Mutating a nanobody against a globin-coupled chemotaxis protein

The target is a globin-coupled methyl-accepting chemotaxis protein from Roseobacteraceae: MLAVKQISLVRNDFRRLAPVRPEMFKRFYERLFEIAPHTRDLYSESLTEEAIRVNGLLEIAFLSLDHPQAMFATLHTLGRDFSGFGIWETQSDLVVDLLVEVFAEFGGEDWGTELEKAWHSVLSFIAQGMKEGVVPKGAIA

The starting nanobody, numbered sequentially rather than by an antibody scheme, is: EVQLVESGGGLVQPGGSLRLSCAASGFYFRYRGMSWVRQAPGKGLEWIGRIEPYGDTDYNPSLESLVTISRDNSKNTLYLQMNSLRAEDTATYYCARDTIYFEGYEPYYGMDVWGQGTTVTVSS

Here is the predicted structure of the unmutated complex.
């Protein structure tokens, strides 16, 4: 179950990470390019600018989790904003797992199994919502 | 590209033991739960058990005394130890990667990637 406690743990940890988020998200892209080298061509901005973009995505996603009536529409819009890179349609599992690994790398003394599970569950929920926002091409009724 | 490759199957005598391996590649093995499933000739799939990323296991109650699931995250490898094998344990054994899906806020679990299987034959 995606519990209120899991959302709270993730939000508290994300707030703790504020001073290191620029470095943390740059590390995410560096690892993404190592694992999936073809993705480098999808990003024209500096890693600093891309780190700001993914941070903004997560801030918006976390704000939406308390507002169920608007949440799915918000996640769908975020999914469409990132759909041009192809990652969320075919590699969302990789993105989720890589984010958890990077968060663990920057995790403090309080990083443990419960926090790791919470991050994985919340990010998987967000990723699924974003994926659902991508409309299949060519559908005919 | 996500791959699961089982090995260690073969012919074994009744009462014997066998350890199966499942080599994983193309994903972060340490963050994913893993399952073992088997299919005896002419029968449906039978779930054996699963292991969480952190090592916690959950077994089919009917098989719990006969099997042990373990993992080595440093080697990206899942294991199934089987003991006191009987002819009825003759089957193709599959490893699978567990996944989570949501319906509203409710999580559901399934298996999204399967290996090709390894065959175990228990005969006298």
């Amino acid at each position: 179950m995606l519990a209120v406690k899991q959302i709270s743990l993730v939000r508290n940890d994300f707030r703790r990470l504020a001073p290191v988020r620029p470095e943390m998200f740059k590390r995410f892209y560096e690892r993404l390019f190592e694992i999936a080298p073809h993705t480098r061509d999808l990003y024209s901005e500096s890693l600093t600018e891309e780190a700001i973009r993914v941070n903004g995505l997560l801030e918006i996603a976390f704000l939406s989790l308390d507002h169920p009536q608007a949440m799915f529409a918000t996640l769908h819009t975020l999914g469409r904003d990132f759909s041009g890179f192809g990652i969320w349609e075919t590699q969302s599992d990789l993105v989720v797992d890589l984010l958890v690994e990077v968060f663990a790398e920057f995790g403090g003394e309080d990083w443990g199994t419960e926090l790791e599970k919470a991050w994985h569950s919340v990010l998987s929920f967000i990723a699924q919502g974003m994926k659902e926002g991508v409309v299949p091409k060519g559908a005919i009724a | 590209e996500v791959q699961l490759v089982e090995s260690g199957g073969g012919l074994v005598q009744p009462g014997g033991s066998l350890r199966l391996s499942c080599a994983a590649s193309g994903f972060y093995f340490r963050y994913r739960g893993m399952s073992w499933v088997r299919q005896a000739p002419g029968k449906g799939l039978e779930w054996i058990g699963r292991i969480e990323p952190y090592g916690d296991t959950d077994y089919n109650p009917s098989l719990e005394s006969l099997v042990t699931i373990s993992r080595d995250n440093s080697k990206n490898t899942l294991y199934l130890q089987m003991n006191s094998l009987r002819a009825e344990d003759t089957a193709t054994y599959y490893c699978a990667r567990d996944t989570i899906y949501f319906e509203g806020y409710e999580p559901y679990y399934g298996m999204d990637v399967w290996g090709q299987g390894t065959t175990v034959t228990v005969s006298s």

Nothing here comes from an assay; the structures and the effects on binding are all model predictions.

Round 1. Introduce Y105F and what you get is no real shift in predicted binding. In the binder's CDR3, Y105 rests against target L2, M71 and F125 and hydrogen bonds to the backbone of target L65. Phenylalanine lacks the hydroxyl and loses that bond, but still covers M71 and F125, which suggests the hydroxyl is dispensable. The starting design remains the template, the best design so far and the one each new mutation is made on.

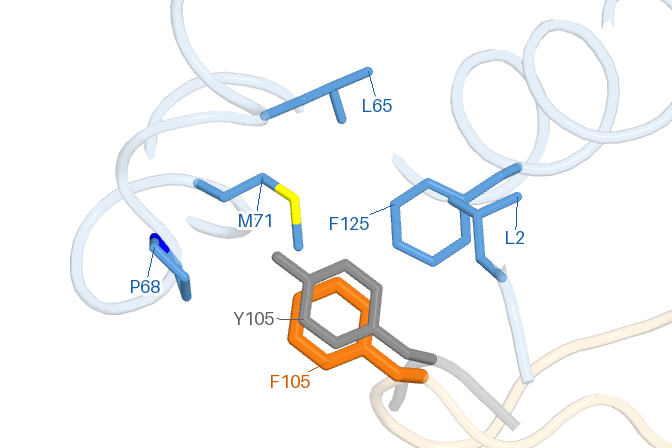
Y105F, with the old side chain in gray, the new one in orange, and target L2, L65, P68, M71 and F125 in blue. These views use one predicted model apiece and draw its polar contacts as dashes; the description keeps to bonds found in a majority of the models.

Round 2. So, the Y28F variant versus the template: the variant is predicted to bind tighter. In CDR1, either ring lies against I35, L94, D97, L98 and E101 on the target's helices, and only tyrosine hydrogen bonds to E101. That bond probably does not repay the cost of pulling a hydroxyl out of water beside such greasy residues. Y28F is carried forward.

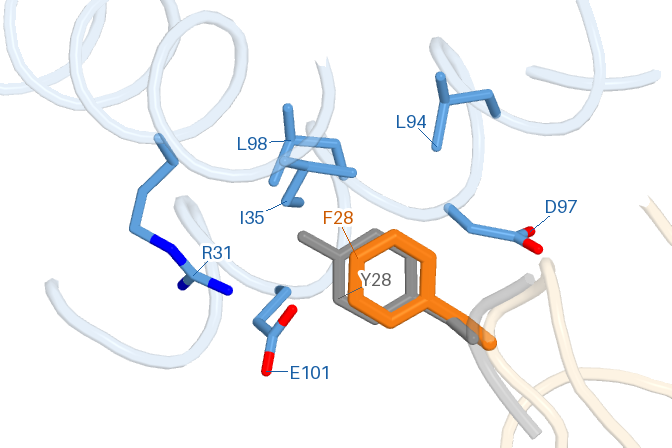
Y28F beside target I35, L94, D97, L98 and E101.

Round 3. Applied to this binder, F28H is predicted to be very detrimental to binding. The variant cannot be placed on the target with confidence, so there are no new contacts to read. Histidine is smaller and more polar than phenylalanine, and presumably a poor partner for target I35, L94 and L98. F28 stays.

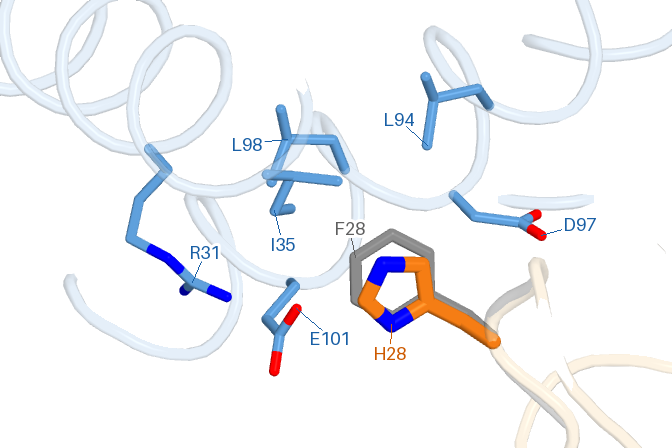
F28H laid onto the template's pose, near target I35, L94, L98 and E101.

Round 4. Following Y31L/Y105D, the modelled complex is about equally stable. In CDR1, leucine keeps the tyrosine's contacts with target D97, V100, E101 and E116 but not H120. Aspartate at 105 retains only target F125, giving up M1, P68, M71 and the bonds to L2 and L65, and binder R32 loses its bond to the backbone of target D93. The contacts don't explain why these losses cost so little. Neither mutation is kept.

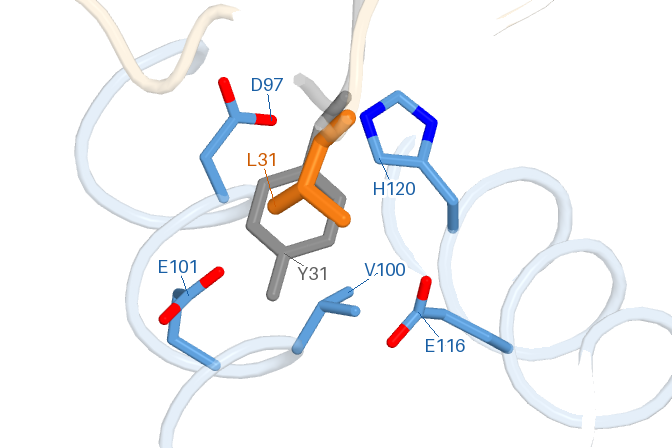
Y31L beside target D97, V100, E101, E116 and H120.

Round 5. Computed affinity after Y105F, now on the F28 background, stands about level with that of the template. Again the bond to target L65 goes, while the ring stays on target P68, M71 and F125. Binder R30 also loses a salt bridge to target E116, with no evident net cost. The template is unchanged.

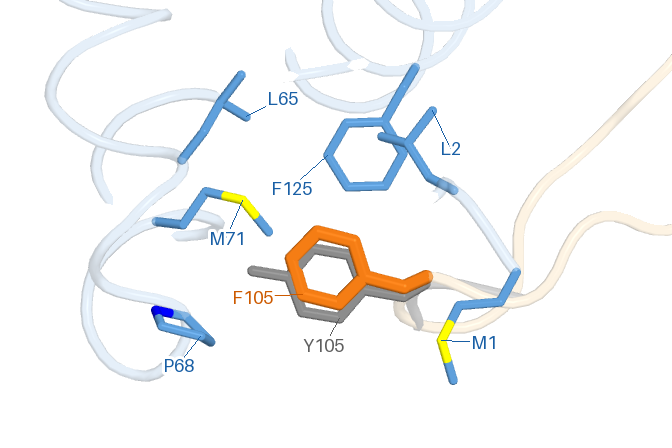
Y105F among target M1, L2, L65, P68, M71 and F125.

Round 6. Introduce D56Q and predicted binding hardly moves. D56, in the binder's CDR2, only grazes target K117, and glutamine makes no lasting contact at all. A charge this peripheral seems to contribute little, and the mutation is not kept.

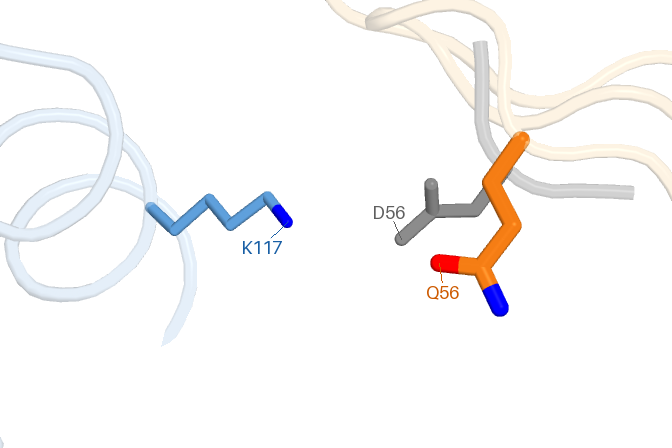
D56Q near target K117.

Round 7. Set R30N/P107V against the template and the variant is predicted to bind far more weakly, with no reliable placement on the target. In the template, CDR1's R30 pairs with target E116 and CDR3's P107 leans on target M1. Losing the positive charge could hurt, as could losing proline's stiffening of the loop, but the two can't be separated here. Both mutations are dropped.

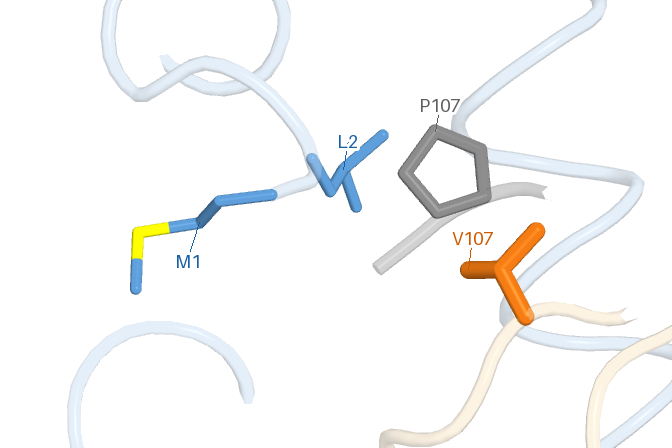
P107V laid onto the template's pose, near target M1 and L2.

Round 8. Applied to this binder, E106N is predicted to be roughly neutral. E106 in CDR3 touches target M1 and hydrogen bonds to its backbone, whereas asparagine scarcely reaches it. The backbone bond between binder Y105 and target L2 also disappears, so these links to the target's N-terminus look expendable in this template. E106 stays.

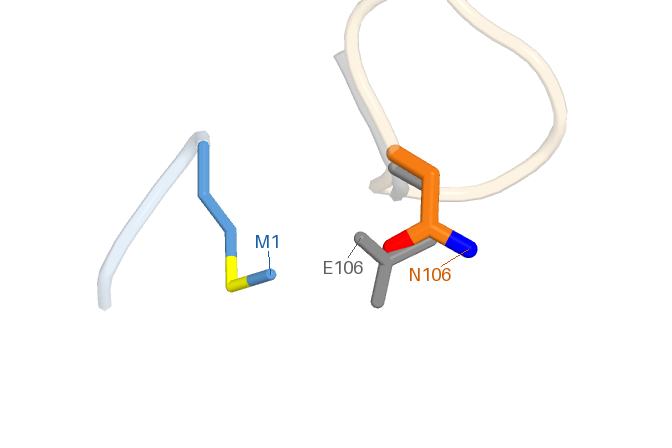
E106N beside target M1.

Round 9. Following F28Y/E106A, the complex is computed to be less stable. The tyrosine regains its hydrogen bond to target E101 but loses touch with L98, and the alanine gives up the bond to target M1. Round 2 makes the hydroxyl a likely cause, though E106A is not tested alone and may contribute. The template stands.

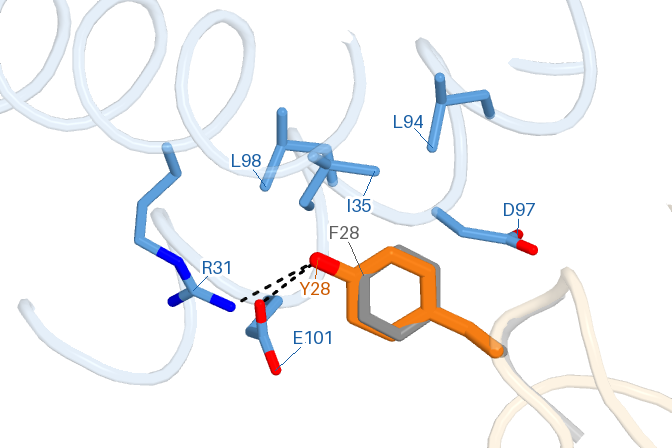
F28Y beside target I35, L94, D97, L98 and E101.

Round 10. Predicted affinity after E52D stands above that of the template. In CDR2, E52 has no persistent contact with the target, while the shorter aspartate just brushes target K117. It may hold its negative charge in a better spot near the lysine, although so light a contact hardly explains the gain. E52D joins Y28F in the template.

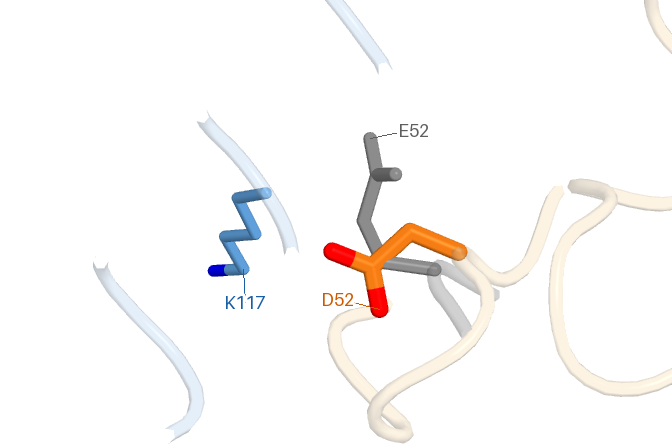
E52D near target K117.

Round 11. Introduce Y54D and what you get is a steep decline in predicted binding. This CDR2 tyrosine lies across target T113, E116 and K117 and hydrogen bonds to E116. Aspartate gains a salt bridge to K117, but it removes the ring and puts a negative charge close to E116. Repulsion and lost packing probably outweigh the new ion pair, and Y54 stays.

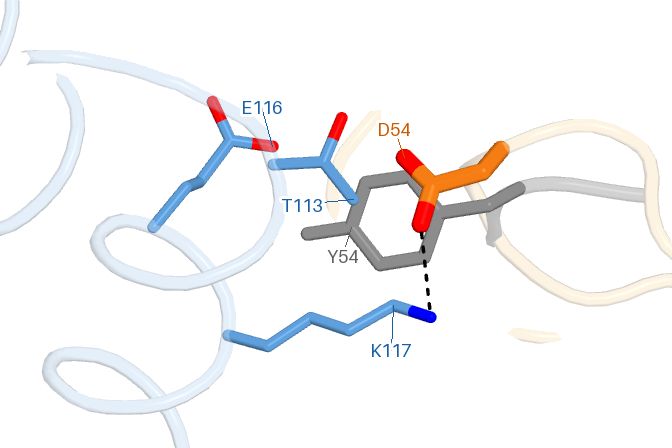
Y54D beside target T113, E116 and K117.

Round 12. So, F28K versus the template: the variant is expected to bind far more weakly. No trustworthy bound arrangement emerges. A flexible, charged lysine is presumably a poor replacement for a ring against target I35, L94 and L98, even with the acidic D97 and E101 nearby. The template keeps F28.

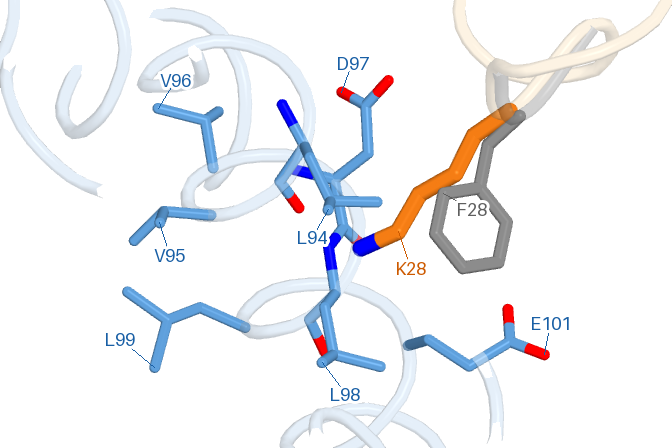
F28K laid onto the template's pose, near target L94, D97, L98 and E101.

Round 13. Applied to this binder, Y31L/Y105M is predicted to be beneficial. Leucine again holds target D97, V100, E101 and E116 and lets go of H120. In this template Y105 sits against target P68, M71 and F125; methionine trades P68 for L2 and makes a backbone-to-backbone hydrogen bond with it. Elsewhere, binder R30 gains a salt bridge to target E101, and binder E106 a bond to the backbone of target M1.

A flexible, nonpolar methionine may suit this patch better than the aspartate of round 4, but the templates also differ at 52, so the credit belongs to the pair. Both mutations go into the template.

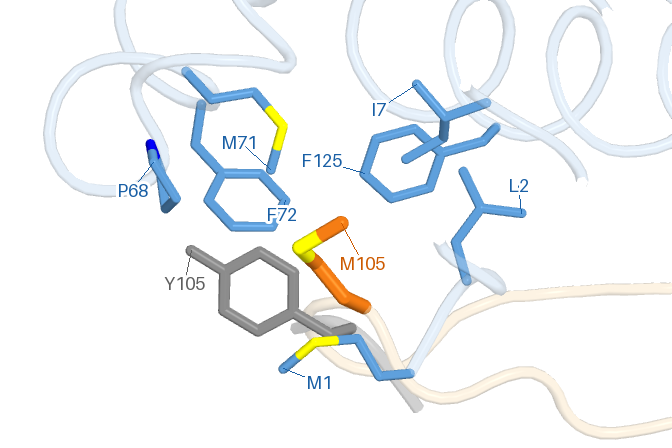
Y105M among target M1, L2, P68, M71 and F125.

Round 14. Following F28K/R30Y, the complex is predicted to be far less stable, and its geometry is uncertain. The pair removes both the ring that covers target I35, L94 and L98 and the arginine that bridges to target E101 and E116. F28K is damaging by itself in round 12, so this says little about R30Y. Neither is kept.

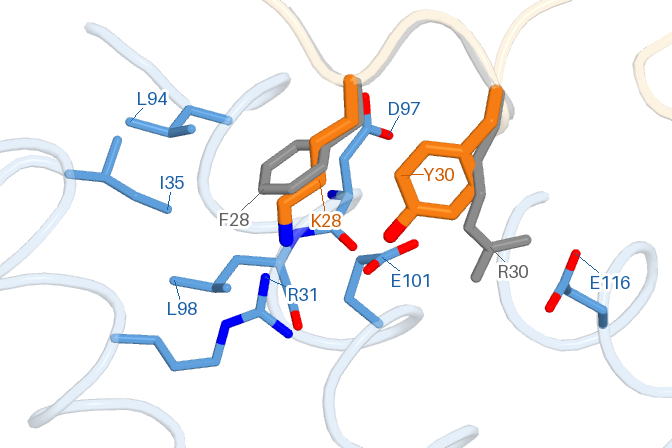
F28K/R30Y laid onto the template's pose, near target I35, L94, L98, E101 and E116.

Round 15. Modelled affinity after R32Y stands far below that of the template. R32 in CDR1 forms a salt bridge with target D97, which a neutral tyrosine cannot do. That loss is a plausible cause, though the variant yields no dependable structure to check it against. R32 stays.

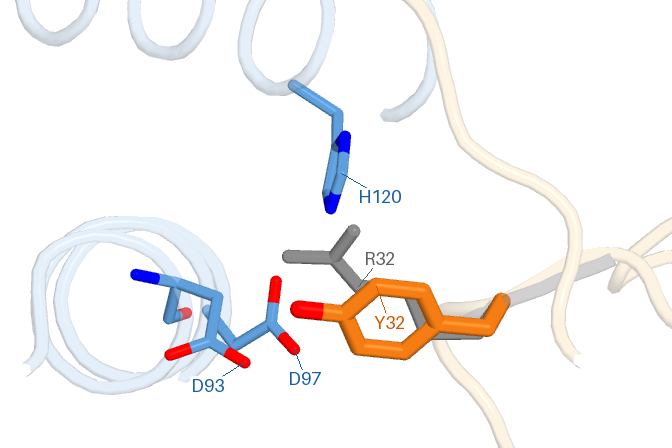
R32Y laid onto the template's pose, near target D93, D97 and H120.

Round 16. Introduce R32A/D52E and you get a large drop in predicted binding. In the template, binder R32 pairs with target D97, and binder D52 now forms a salt bridge with target K117. Neither replacement holds on to the target. Rounds 10 and 15 suggest that both losses matter, but their shares are unknown. The template is unchanged.

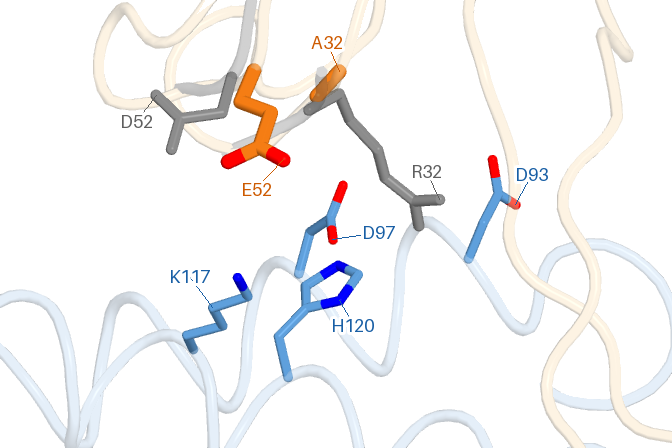
R32A/D52E with target D93, D97, K117 and H120.

Round 17. Compare F102H/P107N with the template and the variant is predicted to bind much more weakly. In CDR3, F102 lies on target S124, F125 and Q128; histidine loses S124 but keeps the others, along with a backbone hydrogen bond to Q128. Asparagine replaces proline's packing on target M1 with a bond to its backbone. Binder M105 also loses target F125 and its bond to L2, and binder E106 its bond to M1. The loop may be sitting differently because of either mutation, and neither is kept.

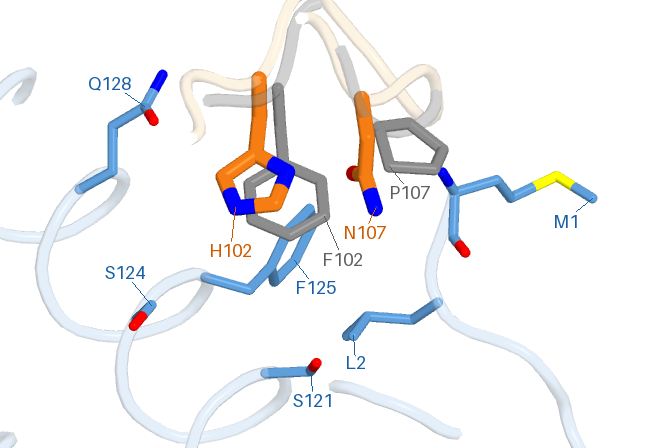
F102H/P107N with target M1, L2, S124, F125 and Q128.

The best design overall is the template from round 13, carrying Y28F/Y31L/E52D/Y105M. It is predicted to bind far better than the start, with a confidently modelled interface.

Its sequence is: EVQLVESGGGLVQPGGSLRLSCAASGFFFRLRGMSWVRQAPGKGLEWIGRIDPYGDTDYNPSLESLVTISRDNSKNTLYLQMNSLRAEDTATYYCARDTIYFEGMEPYYGMDVWGQGTTVTVSS

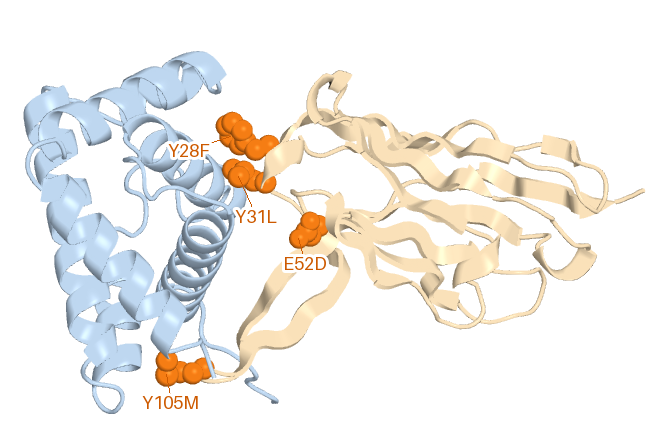
The whole final complex, with the target in pale blue, the binder in pale orange and the side chains that differ from the start as orange spheres.

For this target, the predictions favor nonpolar packing flanked by well-matched charges. In the binder's CDR1, that means phenylalanine at 28 against target I35, L94 and L98, and arginine at 32 facing target D97. Leucine at 31 fits over target V100, and binder R30 pairs with target E101 and E116. In CDR2, they favor aspartate over glutamate at 52, next to target K117, and tyrosine at 54 across target T113, E116 and K117.

In CDR3, the favored design puts F102 and M105 on target F125 and P107 on target M1, while binder R97, never varied, pairs with target D93. Binder positions 56, 105 and 106 appear the most tolerant. R30, F102 and P107 are safest left alone, though the evidence comes only from double mutations. The predictions argue against a polar or charged side chain at 28, an acid at 54 beside target E116, and losing the arginine at 32. An extra hydrogen bond or salt bridge is not expected to help here if it comes at the expense of good packing.